The target was VapC from Pseudomonadota, a ribonuclease of the kind found in bacterial toxin–antitoxin systems. Its binding site spanned several helices and adjoining loops, with nonpolar side chains bordered by charged ones.

Target sequence: MRADAFVDTNILLYAISTAPEEAARKQRAREILAQPDWGLSIQVLQEFYVNATRPPQPAMRHEDAEAAIRQLLLRPVADNNAALLLDALRLKARYQLSYWDAAIVAAAVQLGASVLYSEDLQDGQEIEGVTVVNPFPKA

The starting design was a 67-residue minibinder with two helices, the second supplying most of the interface.

Starting sequence: MSRRRRRRRRRRRLEREAEIVEEAMEEVEEKIKENAGNKEVVRRLIYIAFMLYLKYSTLKAKIKRLE

Backbone model:
């Protein structure tokens, strides 16, 4: 299944934030998620679960996080398999990324995305047809 | 009924559903504003809003595939 855009984990986490200082990021994340054209990966879903349910003050209970994940699985999702691992290793070496960043980029490439929405990767970097876009205002 | 007519009927049904979800999104956002001083209520409303945004996005993706 293909997607025009890929969302990194922080997009999901900002969308459920209650922190007042994150209000602008929350609004922008929600605008991205309301669009029809985005996908994600198993890694993003796993990171979302862990962070959303993190004690002592989780944003979501276990059952709410599971329900959200079941809905997120209706989107295009890059599987976490040997092909993704090998793509990530290649991208890590070529672009000097951390493994986990390389796996996110590999997933975006695998879905055929032209845009990867990420706060953490270098804004404007182009990797194999994917352009990294930091959608949040600069501090 | 032809394949083209069945596709148009399905698209219209999804469009009606998306309108209902969009109205619910607007209502929940207003309730968040109304309840801003109650952290527990806001947390529940934010979860509901997130689920509605995901539903809306899925509906829009289905509609786009029928165009």
């Amino acid at each position: 299944m293909r997607a025009d855009a890929f969302v990194d984990t922080n997009i999901l986490l900002y969308a459920i934030s209650t922190a007042p200082e994150e209000a602008a990021r929350k609004q922008r994340a929600r605008e991205i998620l309301a669009q029809p054209d985005w996908g994600l990966s198993i890694q993003v879903l796993q990171e979302f679960y862990v962070n959303a349910t993190r004690p002592p003050q989780p944003a979501m209970r276990h059952e709410d996080a599971e329900a959200a994940i079941r809905q997120l699985l209706l989107r295009p999702v890059a599987d976490n398999n040997a092909a993704l691992l090998l793509d990530a290793l290649r991208l890590k070496a070529r672009y000097q990324l951390s493994y986990w960043d390389a796996a996110i980029v590999a997933a975006a490439v695998q879905l055929g995305a032209s845009v990867l929405y990420s706060e953490d990767l270098q804004d404007g970097q182009e990797i194999e047809g994917v352009t990294v876009v930091n959608p949040f205002p600069k501090a | 009924m032809s394949r083209r007519r069945r596709r148009r009927r399905r698209r219209r049904r999804l469009e009606r559903e998306a309108e209902i979800v969009e109205e619910a999104m607007e209502e929940v956002e207003e309730k968040i504003k109304e309840n801003a001083g109650n952290k527990e209520v806001v947390r529940r409303l934010i979860y509901i809003a997130f689920m509605l945004y995901l539903k809306y996005s899925t509906l829009k993706a289905k509609i786009k595939r029928l165009e």

All structures were modelled, and every verdict on binding was a prediction drawn from them, not a measurement. Each mutant was built on, and compared with, the best design so far, termed the baseline.

The first mutant was p.Tyr53Val + p.Ser57Ile. Binder Tyr53 had rested against target Arg30, while Ser57 had hydrogen-bonded to the target's Trp38, Arg75 and Gln35 backbone. The pair was expected to reduce affinity greatly, and no reliable binding mode emerged. Loss of the aromatic contact, replacement of a small polar residue by a branched one, or both could have been responsible.

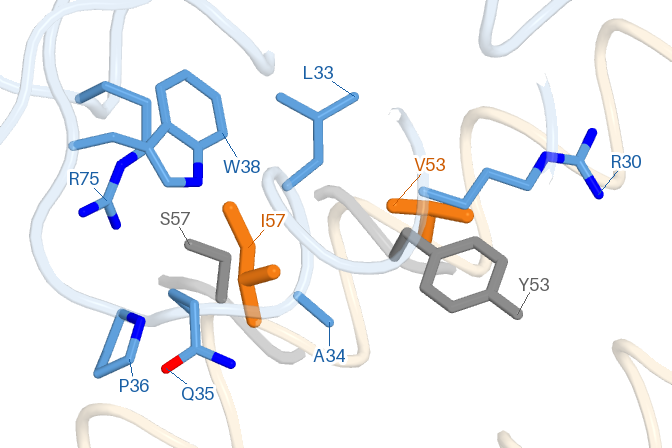
The p.Tyr53Val + p.Ser57Ile sites near target Arg30, Trp38 and Arg75, with old side chains gray, new ones orange and target residues blue. Dashes in these pictures mark polar contacts in a single prediction; the text follows the consensus of the predictions, so the two can differ.

In p.Lys62Gln, the mutation fell on a second-helix lysine with no persistent target contact. It was predicted to be neutral and was not retained. Glutamine also found no partner, suggesting that this charge mattered little to the interface.

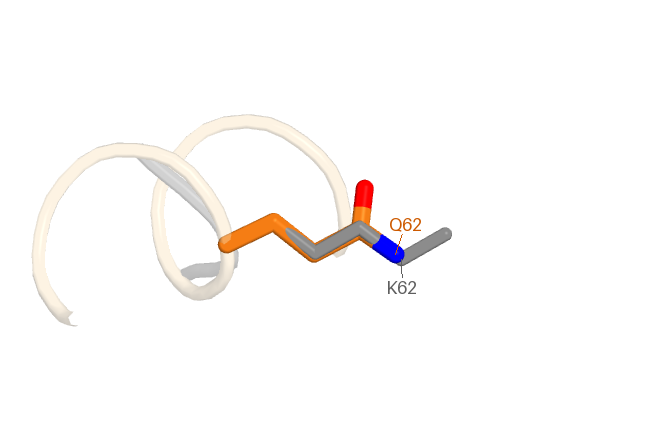
The p.Lys62Gln site, with the old binder laid onto the new pose and no target residue near enough to draw.

The mutation p.Ser57Met replaced only the serine that bonded to target Gln35, Trp38 and Arg75. The calculation strongly disfavored it. The binder could not be placed with confidence, perhaps because methionine was too long for the space beside the target loop.

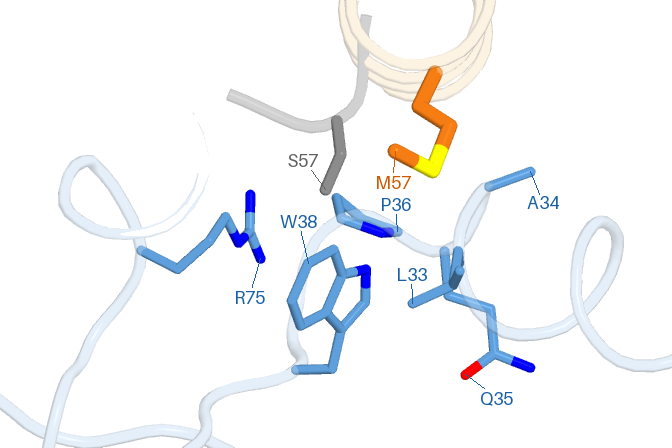
View of p.Ser57Met with target Gln35, Trp38 and Arg75.

The same serine and its hydrogen bonds were altered in p.Ala49Ile + p.Ser57His, along with a second-helix alanine that lacked a steady partner. This mutant was expected to be a much weaker binder. Its pose was uncertain. Histidine can form hydrogen bonds, but its ring may have crowded the site, and an effect of Ile49 could not be excluded.

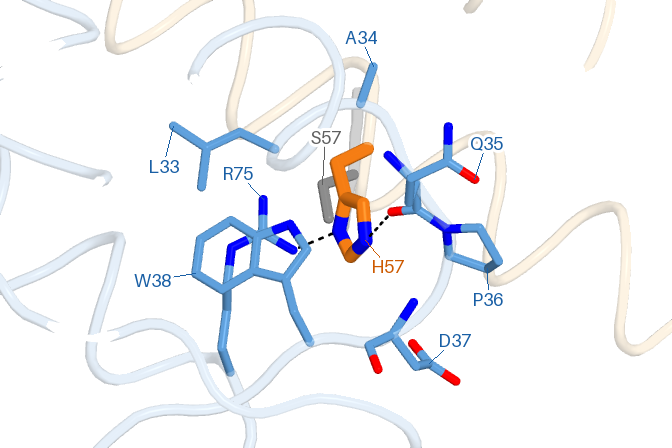
The p.Ser57His site beside target Gln35, Asp37, Trp38 and Arg75.

With p.Phe50His, the change lay in the binder's second helix, where Phe50 nestled among target Ala15, Ile16, Phe48, Met60 and Ala68. It was predicted to destabilize the complex severely. No dependable contacts could be assigned; presumably the polar imidazole was a poor substitute for a phenyl ring in so hydrophobic a pocket.

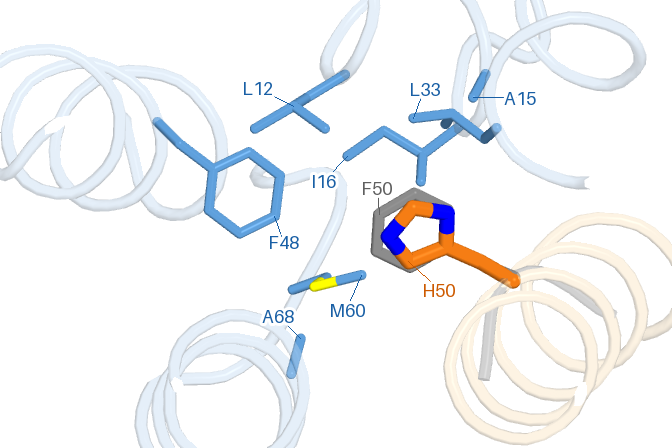
The p.Phe50His mutant laid onto the baseline pose, with target Ala15, Ile16, Phe48 and Met60.

The mutant p.Ile46Arg + p.Tyr56His changed two second-helix residues, Ile46 against target Ile16 and Thr18, and Tyr56 against target Ala34. Together they were predicted to be highly deleterious, leaving the binding mode unresolved. Arginine might have been repelled by nearby target Lys26 and Arg30, although its effect could not be separated from that of the histidine.

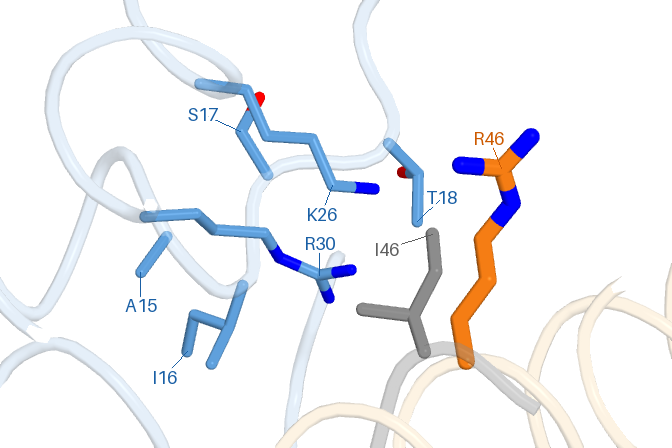
View of p.Ile46Arg with target Ile16, Thr18, Lys26 and Arg30.

On the binder's first helix, p.Glu29Tyr replaced a glutamate that formed a salt bridge with target Arg30. The mutation was expected to reduce affinity. Without a trustworthy pose the cause remained unclear, but a rigid, bulky ring may have fitted poorly beside the arginine.

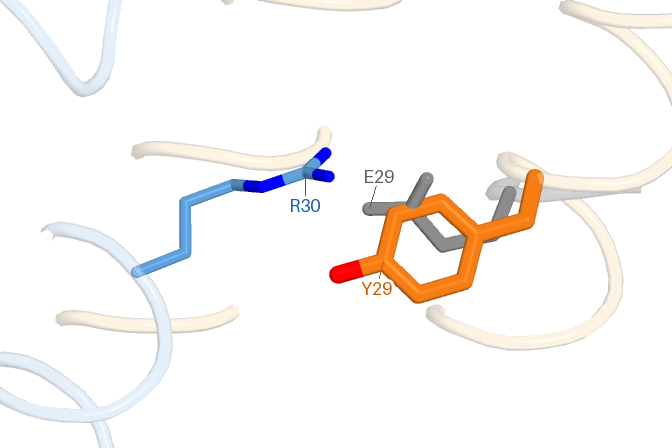
The p.Glu29Tyr site and target Arg30.

In p.Ser57Leu, an aliphatic side chain took the place of the serine bonded to target Gln35, Trp38 and Arg75. A far weaker binder was expected. The model settled on no clear arrangement, and the resemblance to the methionine result pointed to a shortage of room.

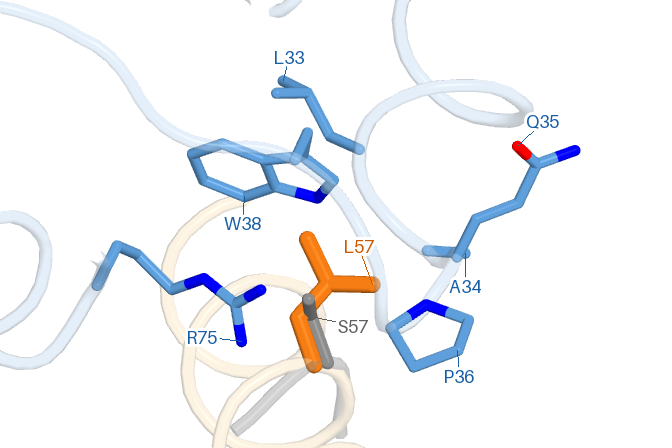
The p.Ser57Leu mutant superposed on the baseline pose, near target Gln35, Trp38 and Arg75.

The mutation p.Leu54Phe concerned a second-helix leucine lying against target Trp38, Gln71 and Leu72. It was disfavored by the calculation, and the new contacts could not be established. Because both residues are hydrophobic, the likely difficulty was the size or flat shape of the ring.

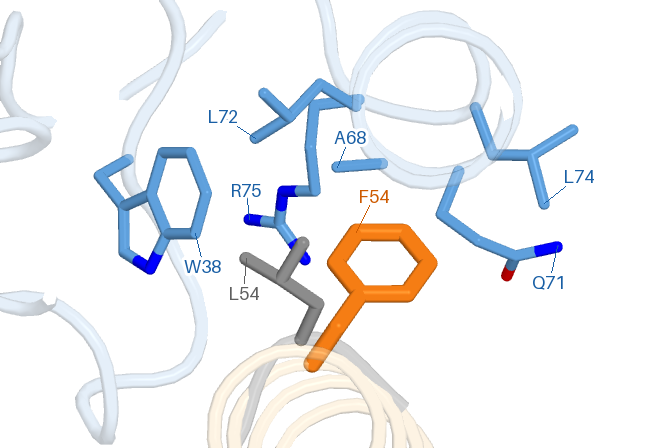
View of p.Leu54Phe among target Trp38, Gln71 and Leu72.

With p.Ser57Tyr, the binder position bonded to target Gln35, Trp38 and Arg75 received a hydroxyl mounted on an aromatic ring. This was predicted to destabilize the complex greatly. No convincing pose was obtained. A hydroxyl alone was apparently insufficient when carried on so large a side chain.

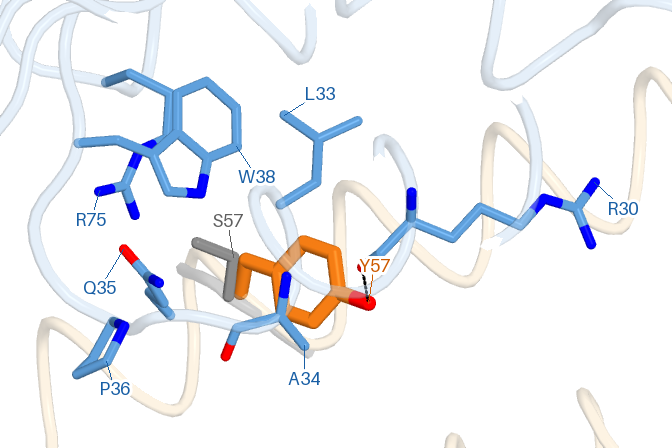
The p.Ser57Tyr site with target Gln35, Pro36, Trp38 and Arg75.

The mutant p.Phe50Asp put a carboxylate where the binder's phenyl ring had met target Ala15, Ile16, Phe48, Met60 and Ala68. It was expected to reduce affinity sharply. Although the geometry was uncertain, burying a charge among nonpolar residues would probably have added a desolvation cost to the loss of packing.

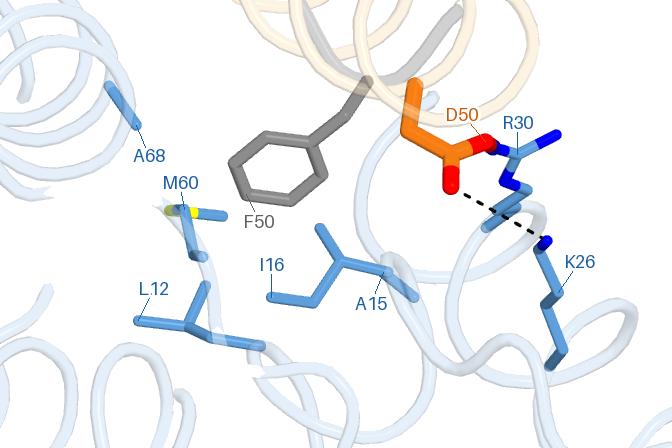
View of p.Phe50Asp with target Ala15, Ile16, Met60 and Ala68.

In p.Phe50Val, the same ring, seated by target Phe48 and Met60, was exchanged for a small hydrophobic residue. The calculation heavily disfavored this mutant and gave it no reliable placement. Hydrophobicity alone seemed inadequate, since valine probably could not reach far enough to fill the pocket.

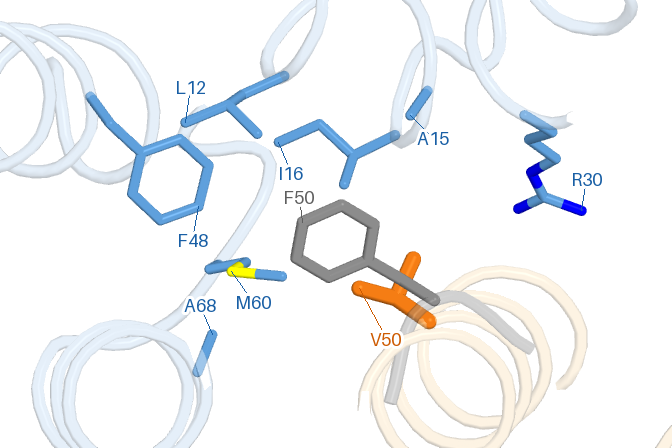
The p.Phe50Val site among target Ile16, Phe48, Met60 and Ala68.

The mutation p.Tyr47Ile replaced a second-helix tyrosine that leaned on target Asp64. It was expected to enhance affinity greatly, and the mutant became the baseline. Ile47 kept the Asp64 contact and also reached target Met60, while binder Ser57 and Lys64 gained packing against target Ala34 and Asp37, respectively. The more compact side chain may have let the helix sit more snugly along its length.

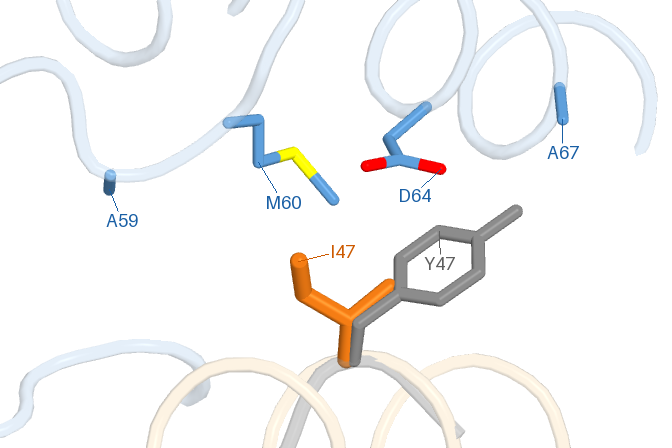
View of p.Tyr47Ile with target Ala59, Met60, Asp64 and Ala67.

Next came p.Ser57Gly + p.Leu66Asn. In the baseline, binder Ser57 hydrogen-bonded to target Trp38 and the backbones of Leu33 and Gln35, touched Ala34 and Trp38, and bonded through its own backbone to Arg75. Binder Leu66, near the C terminus, had no lasting contact. The pair was predicted to be beneficial, and both mutations were carried forward. Gly57 retained only the backbone bond to Arg75, and Asn66 remained unengaged. Binder Leu54 gained target Leu33 but lost Gln71, while Phe50 and Tyr53 lost contact with target Ala68 and Ala34, respectively. These contacts did not readily explain the gain. Glycine may have relieved crowding, consistent with the larger replacements, but neither mutation was tested alone.

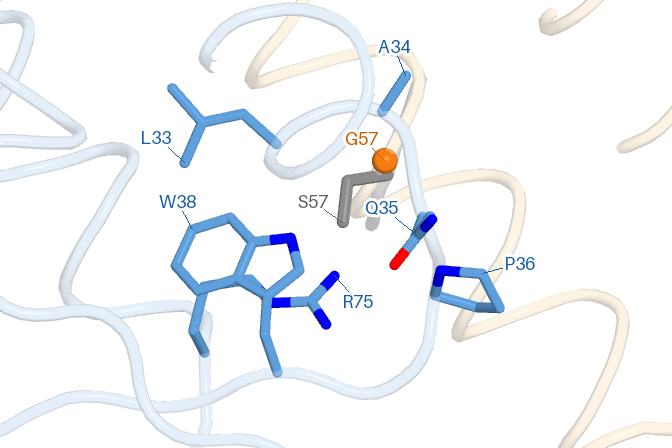
The p.Ser57Gly site beside target Leu33, Gln35, Trp38 and Arg75.

In p.Ile46Met + p.Leu54Glu, the isoleucine had touched target Ile16 and Thr18 and made a backbone hydrogen bond to Arg30, and the leucine had lain against target Leu33, Trp38 and Leu72. The mutant was expected to be a much weaker binder, with no well-defined pose. Placing glutamate against a hydrophobic patch was a plausible cause, though methionine may have contributed.

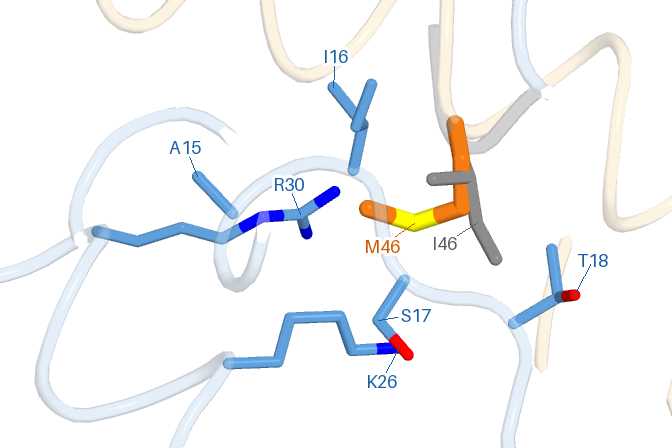
The p.Ile46Met site, with the mutant laid onto the baseline pose, near target Ile16, Thr18 and Arg30.

The mutation p.Glu29Met exchanged the binder glutamate paired with target Arg30 for a flexible, uncharged residue. Predicted affinity was essentially unchanged, and the baseline was kept. Met29 lay against Arg30, and the backbone bond from binder Ile46 to that arginine disappeared. The salt bridge thus seemed replaceable, with methionine perhaps adapting where tyrosine, on an earlier baseline, could not.

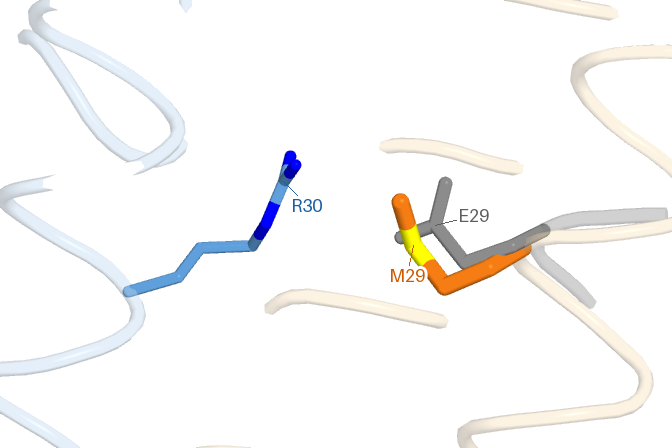
View of p.Glu29Met beside target Arg30.

With p.Arg5Glu, the charge was reversed at a first-helix position that had no steady target partner. The calculation neither favored nor disfavored it, and it was not adopted. Glu5 was equally unengaged, which probably explained the result, although binder Arg44 now approached the like-charged target Arg61.

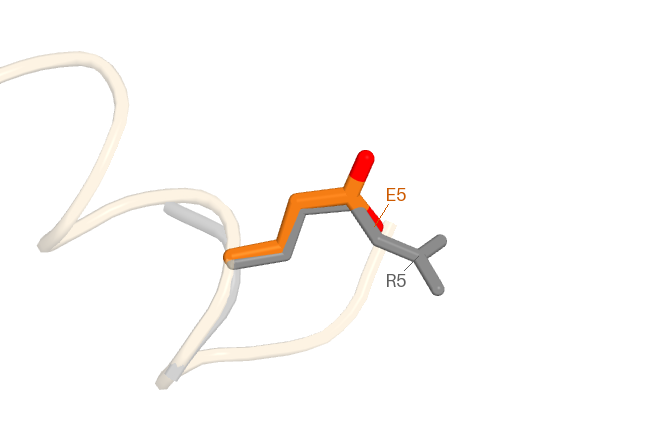
The p.Arg5Glu site, with no target residue close enough to show.

The mutant p.Ile46Asp introduced an acid where binder Ile46 had contacted target Ile16 and Thr18 and, through its backbone, Arg30. It was predicted to stabilize the complex and became the baseline. Asp46 kept the backbone bond and formed salt bridges with target Lys26 and Arg30, while binder Leu54 gained contacts with target Ala68 and Gln71. In exchange, binder Glu29 lost its bridge to Arg30, Ile47 and Phe50 parted from target Met60 and Leu33, respectively, and binder Arg44 drew near target Arg61. Pairing a short carboxylate with the basic patch probably outweighed those costs.

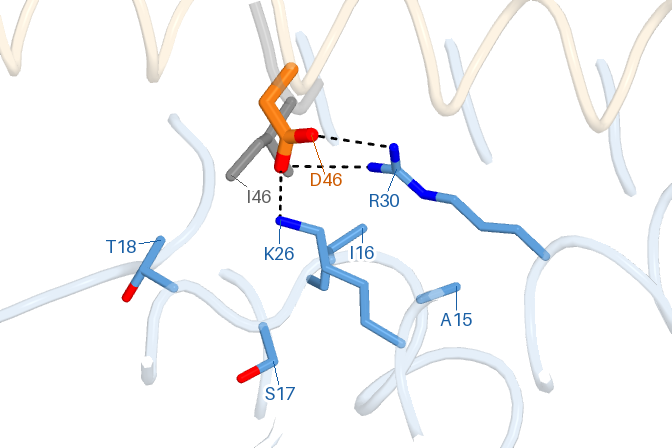
View of p.Ile46Asp with target Ile16, Thr18, Lys26 and Arg30.

In p.Tyr56Ile, the binder tyrosine resting on target Ala34 became a branched aliphatic residue. The mutation was predicted to be neutral and was not kept. Ile56 made the same contact, suggesting that it required neither the ring nor the hydroxyl.

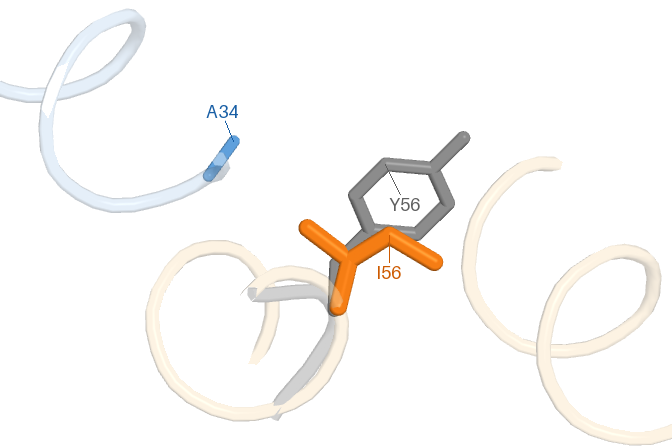
The p.Tyr56Ile site and target Ala34.

The best design overall carried p.Ile46Asp + p.Tyr47Ile + p.Ser57Gly + p.Leu66Asn. Its interface was modelled with confidence, and it was expected to be a much stronger binder than the starting design.

Final sequence: MSRRRRRRRRRRRLEREAEIVEEAMEEVEEKIKENAGNKEVVRRLDIIAFMLYLKYGTLKAKIKRNE

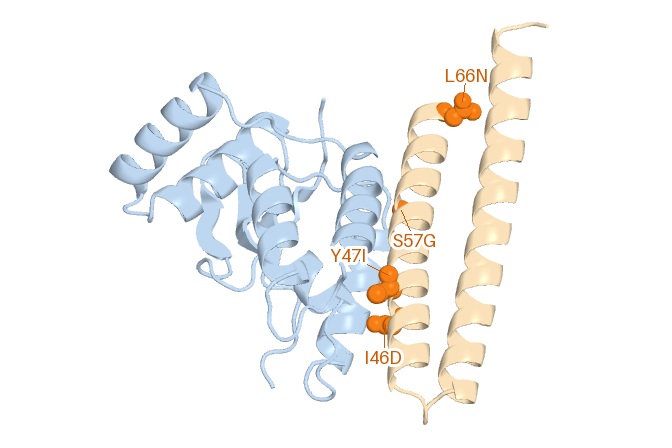
The whole final complex, with the target pale blue, the binder pale orange and side chains differing from the start as orange spheres.

Taken together, the predictions favored a helix with a closely fitted hydrophobic centre and complementary charges around it. On the binder, this meant phenylalanine at position 50 for the pocket formed by target Ala15, Ile16, Phe48 and Met60, leucine at 54 against target Leu33 and Leu72, and isoleucine rather than tyrosine at 47. Aspartate at 46 suited target Lys26 and Arg30, and position 57 called for a very small residue, serine or glycine. Binder Arg43, Arg44, Met51, Tyr53 and Lys64 also supported the modelled interface, but none was varied alone. Positions 5, 56 and 62 tolerated the single mutations tried, and 29 accepted methionine. The calculations argued against bulk at 57, smaller or polar residues at 50, and the aromatic replacements at 29 and 54; evidence against a positive charge at 46 or a negative one at 54 came only from double mutants.